# A minibinder against a Cytophagales NUDIX hydrolase

The target was a NUDIX hydrolase from Cytophagales.

Target sequence: MDSLESKIKSNYGEKLRVRVCGICITEEGLLMVHHTALGKQGSLWAPPGGGMEYGENAHEALKREFMEETHLHIEAVKFLFVHEYLDPPLHGIELFFEIKITGGKLKKGADPEMEADAQIITEVEFKSLSEIQQLPKAHLHYVIQNISSFDSLLSRTGYLRNK

Starting binder sequence: GLSPIQEAIARQLMRLFDYAPMGEGVIFRYLFKIELALVRDDPDAFDDAIDDFLDYLEENSPNAYEYYSRVLNRYRERLERDRRQ

Predicted complex (target, then binder):
Amino acid sequence: MDSLESKIKSNYGEKLRVRVCGICITEEGLLMVHHTALGKQGSLWAPPGGGMEYGENAHEALKREFMEETHLHIEAVKFLFVHEYLDPPLHGIELFFEIKITGGKLKKGADPEMEADAQIITEVEFKSLSEIQQLPKAHLHYVIQNISSFDSLLSRTGYLRNK
Amino acid sequence: GLSPIQEAIARQLMRLFDYAPMGEGVIFRYLFKIELALVRDDPDAFDDAIDDFLDYLEENSPNAYEYYSRVLNRYRERLERDRRQ
């Protein structure tokens, strides 16, 4: 019976996750995904991305996540930076890449495991820098909270820790 | 093991970890308690864990409260219906 609790913690928490995230900037702005029910106030805007699966490399994971979330075909341009977050039971390493769109038409994805009224992703859109700066910081992914320009975001490098 | 309805609910709870690119650990600590009660097949603990989480959300995160109230109460209804068969 105690091993069942350990399996739940092992499968759903208390494990290190590697995620890939894409910074997609066009003349319309930065591509962002809105998540309901997440973040400090039940609203979270973040660049598209998600967990790497065993057996796929980072570029494959990035292409899969962009297709699932945005219906866009993309290619990675370059690696930017790493962001680590740790807030137990969550521990993640996020790899940020600059990406370019190579095809498709922007359309919000849907999670087939969840019912229509239980979807976490509710919007995908390009946001101008001004729109991002007007949002409460609590509604923004940590790496986006204090950007002063898109050029500064694309020039960012290194290892960022959220704490 | 888990019934088919319990497994479906467990899979949906697990999907939430894939959507939390910048986690808020307190929410996921509550979700762990709910899932643990589910897999232990302890309906009183399951209901209590849901009530505790919804009380937290109502005070701290009204948008999250609306979402989780709808989804978790749906889970409770499905499990109750399954037990009556």

All structures and binding outcomes described here were predicted by computation, and none came from an experiment.

## The target loops around Ala37 and Ile120

The Leu16Val variant of the binder kept its predicted affinity. In the binder's first helix, Leu16 had rested against target Ile120. The shorter valine only grazed Ile120 and Leu38 of the target, and neighbouring binder Arg15 lost its packing against target Glu113. A looser hydrophobic fit seemed tolerable here but brought no benefit, so the starting sequence remained the working design.

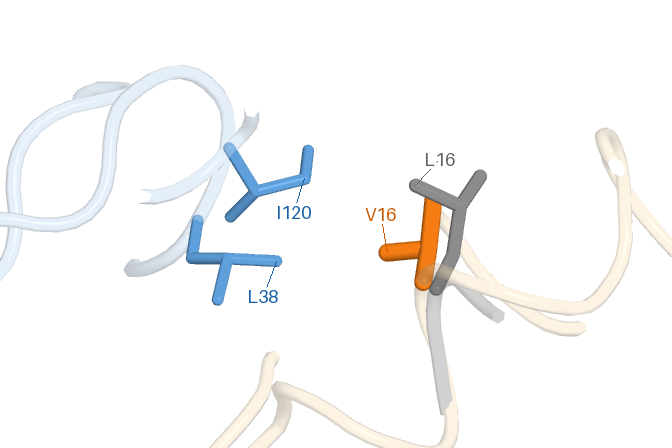
Leu16Val, with the old binder side chain in gray, the new one in orange, and target Leu38 and Ile120 in blue. In every panel, a dashed line is a polar contact in that particular model; the text follows the consensus of the predictions, so the two can differ.

With Tyr68Ser, the computed affinity of the binder for the target fell sharply. Tyr68, in the binder's fourth helix, had lain against target Ala37, whereas the serine variant could not be placed reliably on the target. That modest contact hardly explained so large a loss. The aromatic ring may also have braced the binder's own fold, which a small polar side chain would do poorly. Tyrosine was retained.

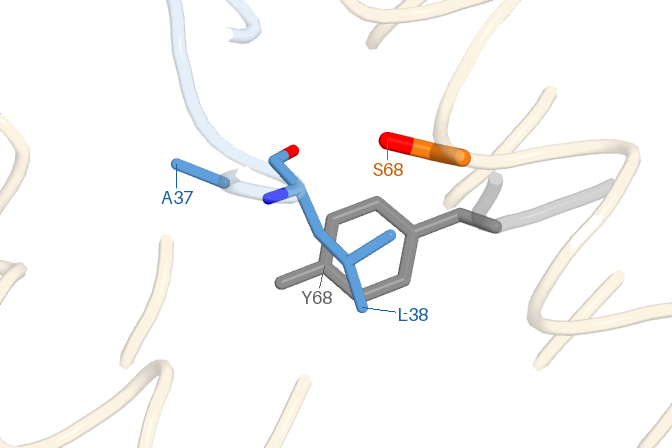
Binder mutation Tyr68Ser beside target Ala37 and Leu38.

Arg74Glu gave what was predicted to be a poorer binder than the working design. Further along the fourth helix, Arg74 had formed salt bridges with target Glu115 and Asp117. Glutamate found no lasting partner, and binder Arg70 also lost its packing and salt bridge with target Asp117. The acidic loop probably repelled the new carboxylate. A salt bridge gained between binder Glu24 and target Lys40 did not compensate, and the mutation was dropped.

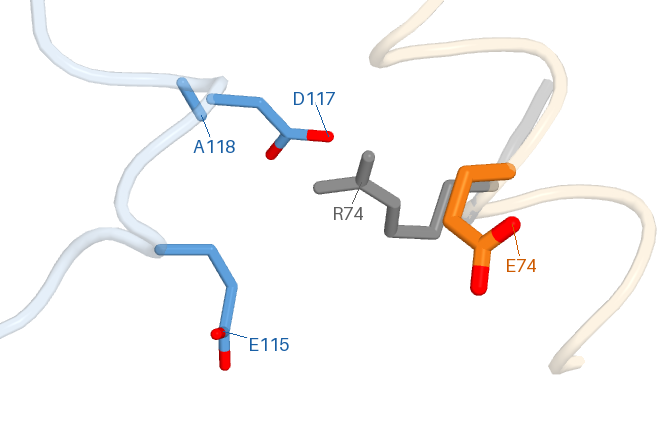
Binder mutation Arg74Glu with target Glu115, Asp117 and Ala118.

## The target's Gly39 loop and the surface near Leu90

The Ser61Asn variant was expected to gain affinity for the target. In the loop before the binder's fourth helix, Ser61 had hydrogen-bonded to the backbone of target Gly42. Asparagine preserved that bond, reached the backbone of target Gly39 and Lys40 as well, and settled against Gln41. Its longer side chain ends in an amide that can both donate and accept hydrogen bonds, which plausibly suited the exposed backbone of a glycine-rich loop. This variant became the working design.

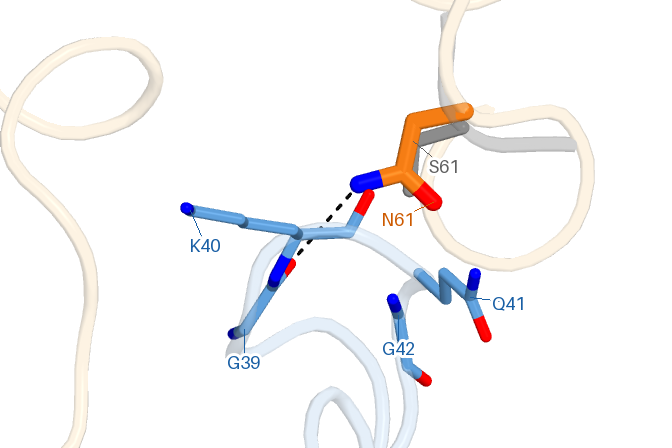
Binder mutation Ser61Asn alongside target Gly39, Lys40, Gln41 and Gly42.

Carrying Phe28Tyr, the binder formed a modelled interaction that matched that of the working design. Phe28, in its second helix, had touched target Leu38, Pro89 and Leu90. Tyrosine held on to Pro89 and Leu90, while binder Met22 took up contact with Leu38. Among other shifts, binder Glu24 gained a salt bridge to target Lys40 and binder Arg29 lost one to target Asp87. These exchanges appeared to cancel, and phenylalanine stayed.

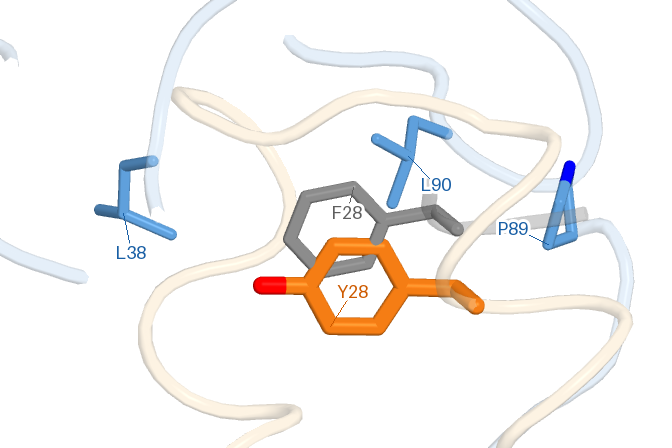
Binder mutation Phe28Tyr near target Leu38, Pro89 and Leu90.

The Pro21Ser variant gained predicted affinity. Late in the binder's first helix, Pro21 had only brushed target Arg19, Tyr85 and Glu94, and serine made similarly faint contact with target Arg17 and Leu90. The surrounding packing changed more: binder Arg15, Leu16 and Phe28 met target Asp111, Met114 and Tyr12, respectively, while binder Phe17 left target Arg17, Pro89 and Leu90. Proline restricts the backbone and lacks an amide hydrogen, so its removal may have let the helix seat itself more comfortably. Ser21 joined Asn61 in the working design.

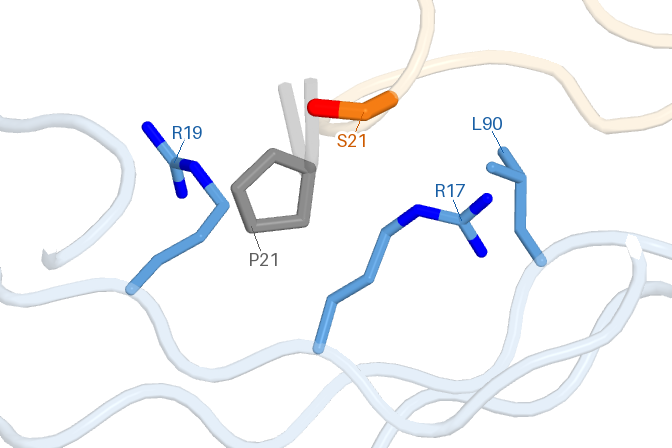
Binder mutation Pro21Ser, with the old binder laid onto the new pose, near target Arg17, Arg19 and Leu90.

With Phe28Tyr, now made in the Ser21 background, the computed affinity stayed where it was. Here binder Phe28 had lain among target Tyr12, Arg17, Pro89 and Leu90. Tyrosine retained most of that packing and added hydrogen bonds to target Arg17 and the backbone of Tyr12. A hydroxyl must give up water to make such bonds, which may explain why they yielded no net gain. The mutation was again set aside.

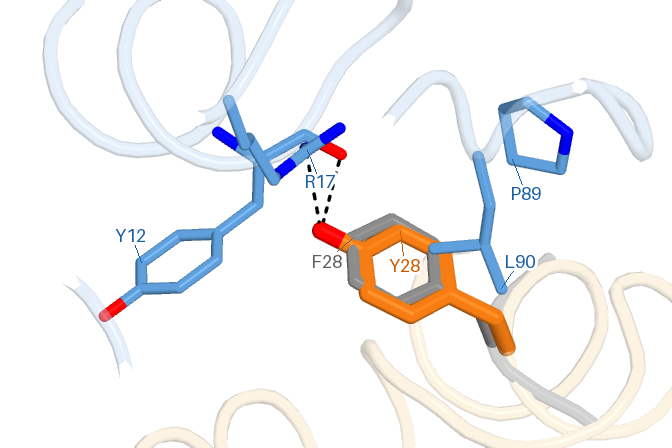
Binder mutation Phe28Tyr among target Tyr12, Arg17, Pro89 and Leu90.

## The target's charged loops and N-terminal helix

Ala8Lys left the binder on a par with the working design in predicted affinity. Ala8, early in the first helix, had been scarcely within reach of target Glu113, and lysine merely skimmed Glu113 and Glu115 without forming a salt bridge. A flexible positive side chain near the acidic loop was apparently not enough, so alanine was kept.

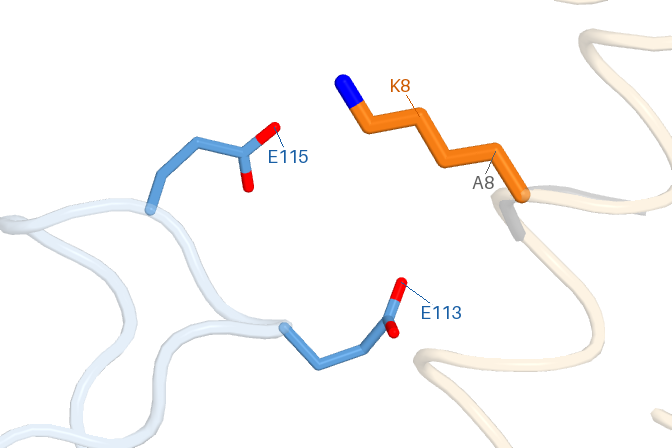
Binder mutation Ala8Lys with target Glu113 and Glu115.

The Glu24Pro variant was expected to keep the affinity of the working design. In the loop between the binder's first two helices, Glu24 had made glancing contacts with target Gly39, Lys40, Asp87 and Leu90. Proline fitted against Gly39 and Lys40, and binder Gly23 gained a backbone-to-backbone hydrogen bond with target Gly39, although binder Arg40 lost its packing against target Glu5. The closer local fit brought no computed advantage and was not carried forward.

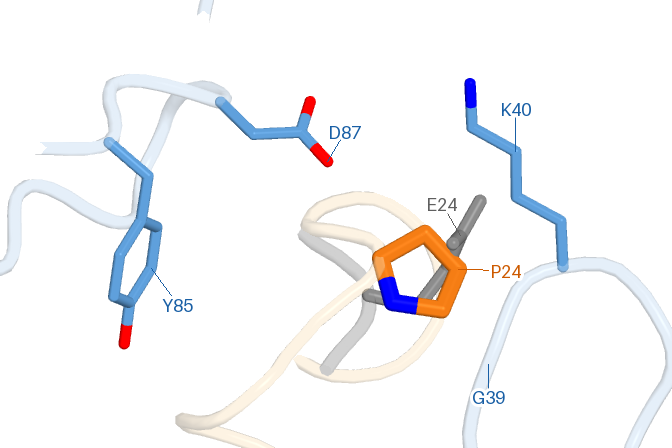
Binder mutation Glu24Pro with target Gly39, Lys40, Tyr85 and Asp87.

Carrying Phe32Tyr, the binder was predicted to hold the target about as firmly as before. Phe32, in the second helix, had lain against target Ile8, Lys9 and Gly13, whereas tyrosine met Ile8 and Tyr12. Either aromatic ring seemed able to cover this face of the target's N-terminal helix, and the hydroxyl added no hydrogen bond to the target. The working design was unchanged.

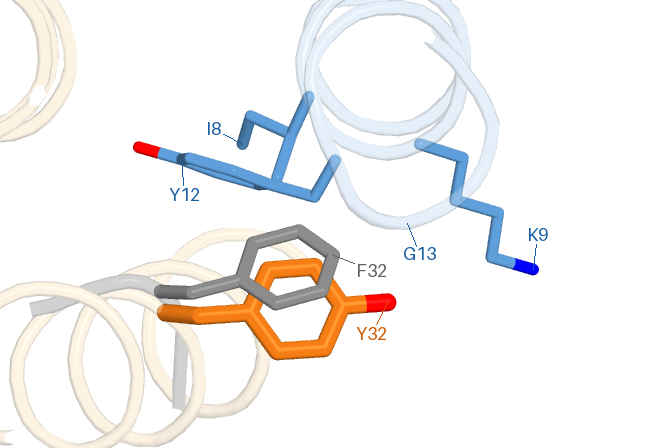
Binder mutation Phe32Tyr facing target Ile8, Lys9, Tyr12 and Gly13.

The Tyr19Arg variant lost predicted affinity. Tyr19, in the binder's first helix, had hydrogen-bonded to target Asp111 while leaning on Ile120 and Ile121. Arginine still touched both isoleucines and formed salt bridges with target Glu69 and Asp111. Elsewhere, binder Arg11 lost its packing and salt bridge with target Glu113, while binder Arg70 gained a bridge to target Asp117. The new ion pairs perhaps failed to repay the cost of replacing a rigid ring with a flexible, charged chain beside hydrophobic residues. Tyrosine stayed.

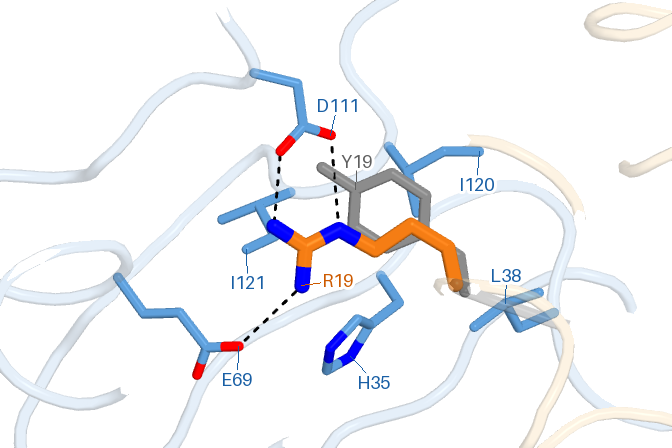
Binder mutation Tyr19Arg among target His35, Leu38, Glu69, Asp111, Ile120 and Ile121.

## The target segment from Ala37 to Gly42

With Ala64Leu, the modelled affinity fell. Ala64, in the binder's fourth helix, had sat against target Ala37, and leucine extended the contact to Gly42. However, binder Asn61 lost its hydrogen bond to the backbone of target Gly39 and its packing against Gln41, which binder Asn63 now touched. The added bulk probably disturbed the fit of Asn61 along the loop, and the mutation was rejected.

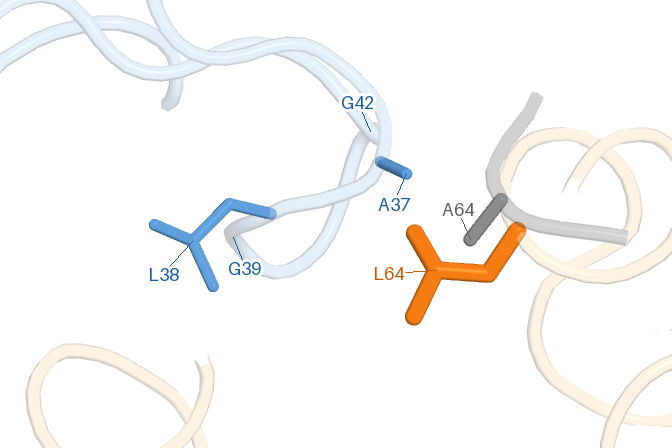
Binder mutation Ala64Leu beside target Ala37, Leu38, Gly39 and Gly42.

Asn60Leu produced a binder predicted to be level with the working design. At the end of the third helix, asparagine and leucine alike made only marginal contact with target Lys40. Binder Gln12 gained a hydrogen bond to target Glu115, and binder Leu36 parted from target Glu5. Unlike its neighbour Asn61, binder Asn60 seemed to contribute little to recognition, and it was left in place.

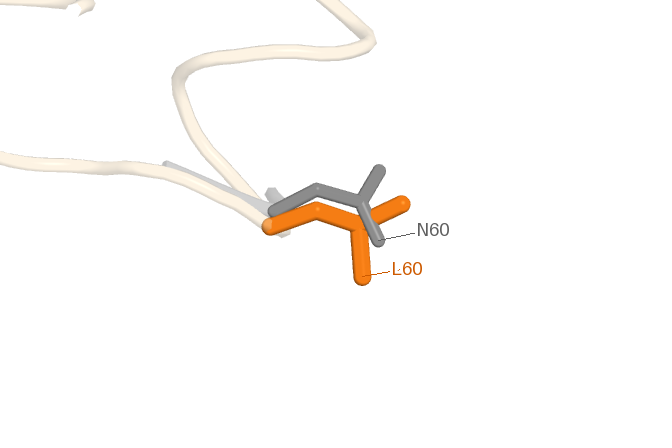
Binder mutation Asn60Leu, with no target residue close enough to be drawn.

## Target Tyr12, its helix and Leu38

The Phe17Leu variant was expected to gain affinity for the target. From the binder's first helix, both the old and the new side chain pressed against target Tyr12. With leucine, the backbone of binder Met14 also hydrogen-bonded to Tyr12, while binder Leu36 lost contact with target Glu5. The smaller side chain may have given the target's tyrosine room to approach the helix while still covering its ring. Leu17 was carried into the working design.

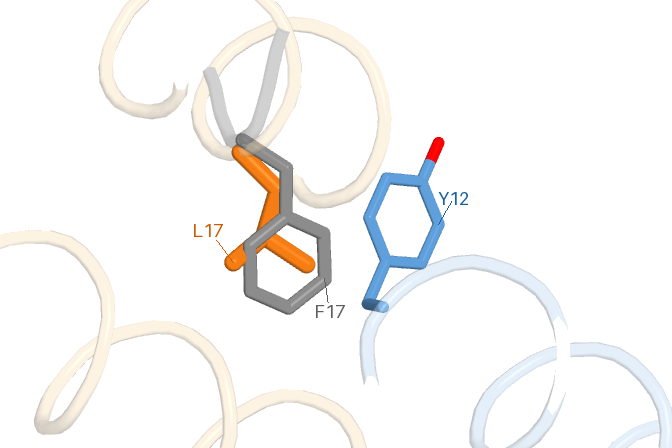
Binder mutation Phe17Leu next to target Tyr12.

Carrying Ala20Asn, the binder formed an interaction whose computed strength matched that of the new working design. Ala20, in the first helix, had lightly touched target Leu38 and Leu90, and asparagine added only a faint contact with Ala37. Binder Glu24 traded its contacts with target Leu38 and Gly39 for a salt bridge to Lys40. Binder Met22 reached target Ala46, while binder Tyr68 drew away from target Ala37. With gains and losses seemingly balanced, alanine was retained.

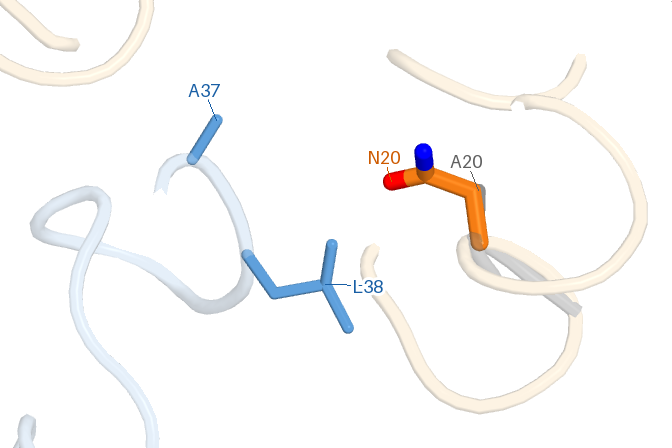
Binder mutation Ala20Asn near target Ala37 and Leu38.

The Ile27Leu variant kept its predicted affinity. Ile27, in the binder's second helix, had just reached target Ala37, whereas leucine made firmer contact with target Leu38. Moving the branch point of a hydrophobic side chain appeared to matter little here, and the mutation was not adopted.

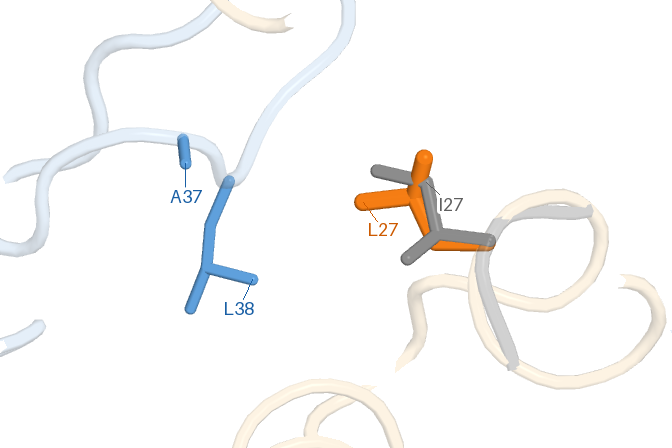
Binder mutation Ile27Leu with target Ala37 and Leu38.

With Leu2Ala, the modelled affinity held steady. Leu2, in the binder's N-terminal loop, had only grazed target Leu4, and alanine made no persistent contact with the target. Elsewhere, binder Asn63 came to rest against target Gly42. The leucine's peripheral contact appeared dispensable, but the working design stayed as it was.

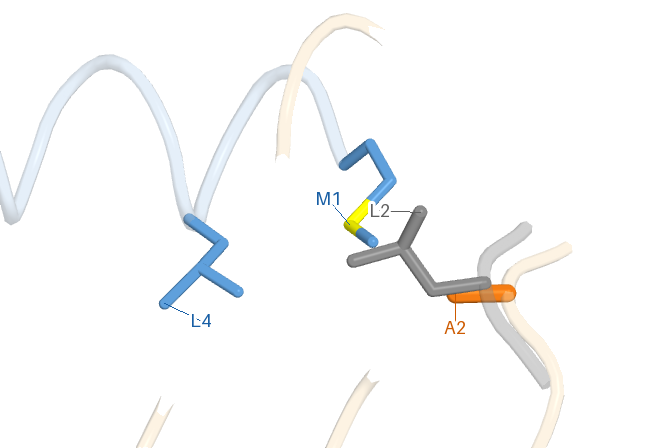
Binder mutation Leu2Ala near target Met1 and Leu4.

Met14Leu gave a binder expected to be on a par with the working design. Met14, in the first helix, had contacted target Ile8 and Tyr12 and hydrogen-bonded to Tyr12 through its backbone. Leucine kept only the packing against Tyr12. That this carried no clear predicted cost suggested that the hydrogen bond alone did not account for the benefit of Phe17Leu. Methionine was kept.

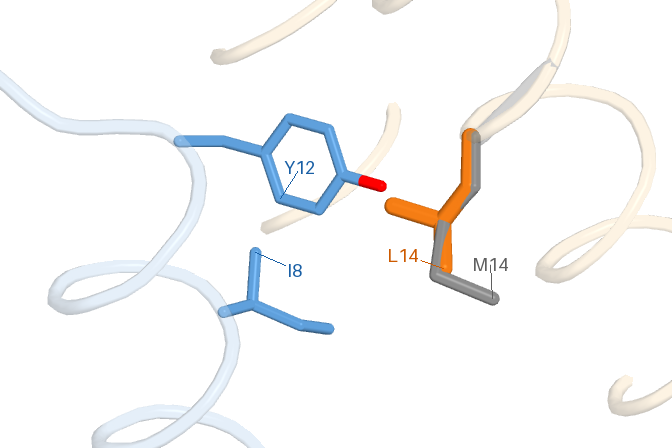
Binder mutation Met14Leu beside target Ile8 and Tyr12.

## The interface as a whole

The best design overall carried Phe17Leu+Pro21Ser+Ser61Asn. It was predicted to bind far better than the starting sequence, and its interface was modelled with confidence.

Final binder sequence: GLSPIQEAIARQLMRLLDYASMGEGVIFRYLFKIELALVRDDPDAFDDAIDDFLDYLEENNPNAYEYYSRVLNRYRERLERDRRQ

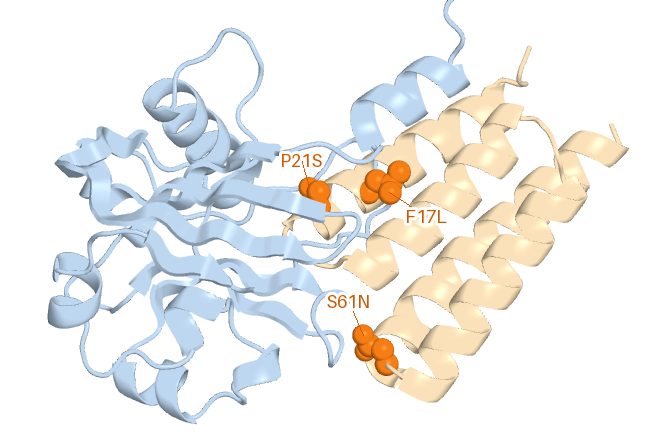
The final complex, with the target in pale blue, the binder in pale orange and the side chains that differ from the start as orange spheres.

The predictions favored hydrophobic cover for target Ile8, Tyr12, Pro89 and Leu90, supplied by binder positions 14, 17, 28 and 32. Leucine was preferred to phenylalanine at 17, methionine or leucine served at 14, and phenylalanine or tyrosine served at 28 and 32. At binder position 21 they favored serine over proline, and in the final model its backbone hydrogen-bonded to target Tyr85.

Along the target segment from Ala37 to Gly42, the favored binder had asparagine at 61 to engage the backbone, a small alanine at 64 and a bulky tyrosine at 68. Facing the target's acidic loop, it had arginine at 74, accompanied by salt bridges from Arg11, Arg15 and Arg78, which were not themselves varied. Binder Tyr19 combined a hydrogen bond to target Asp111 with packing against Ile120 and Ile121.

The binder changes to avoid, according to these predictions, were a negative charge at 74, arginine at 19, added bulk at 64 and, above all, trading the ring at 68 for serine. Substitutions at lightly engaged positions 2, 8, 20, 24, 27 and 60 made little difference, and an extra hydrogen bond or salt bridge did not by itself assure higher predicted affinity.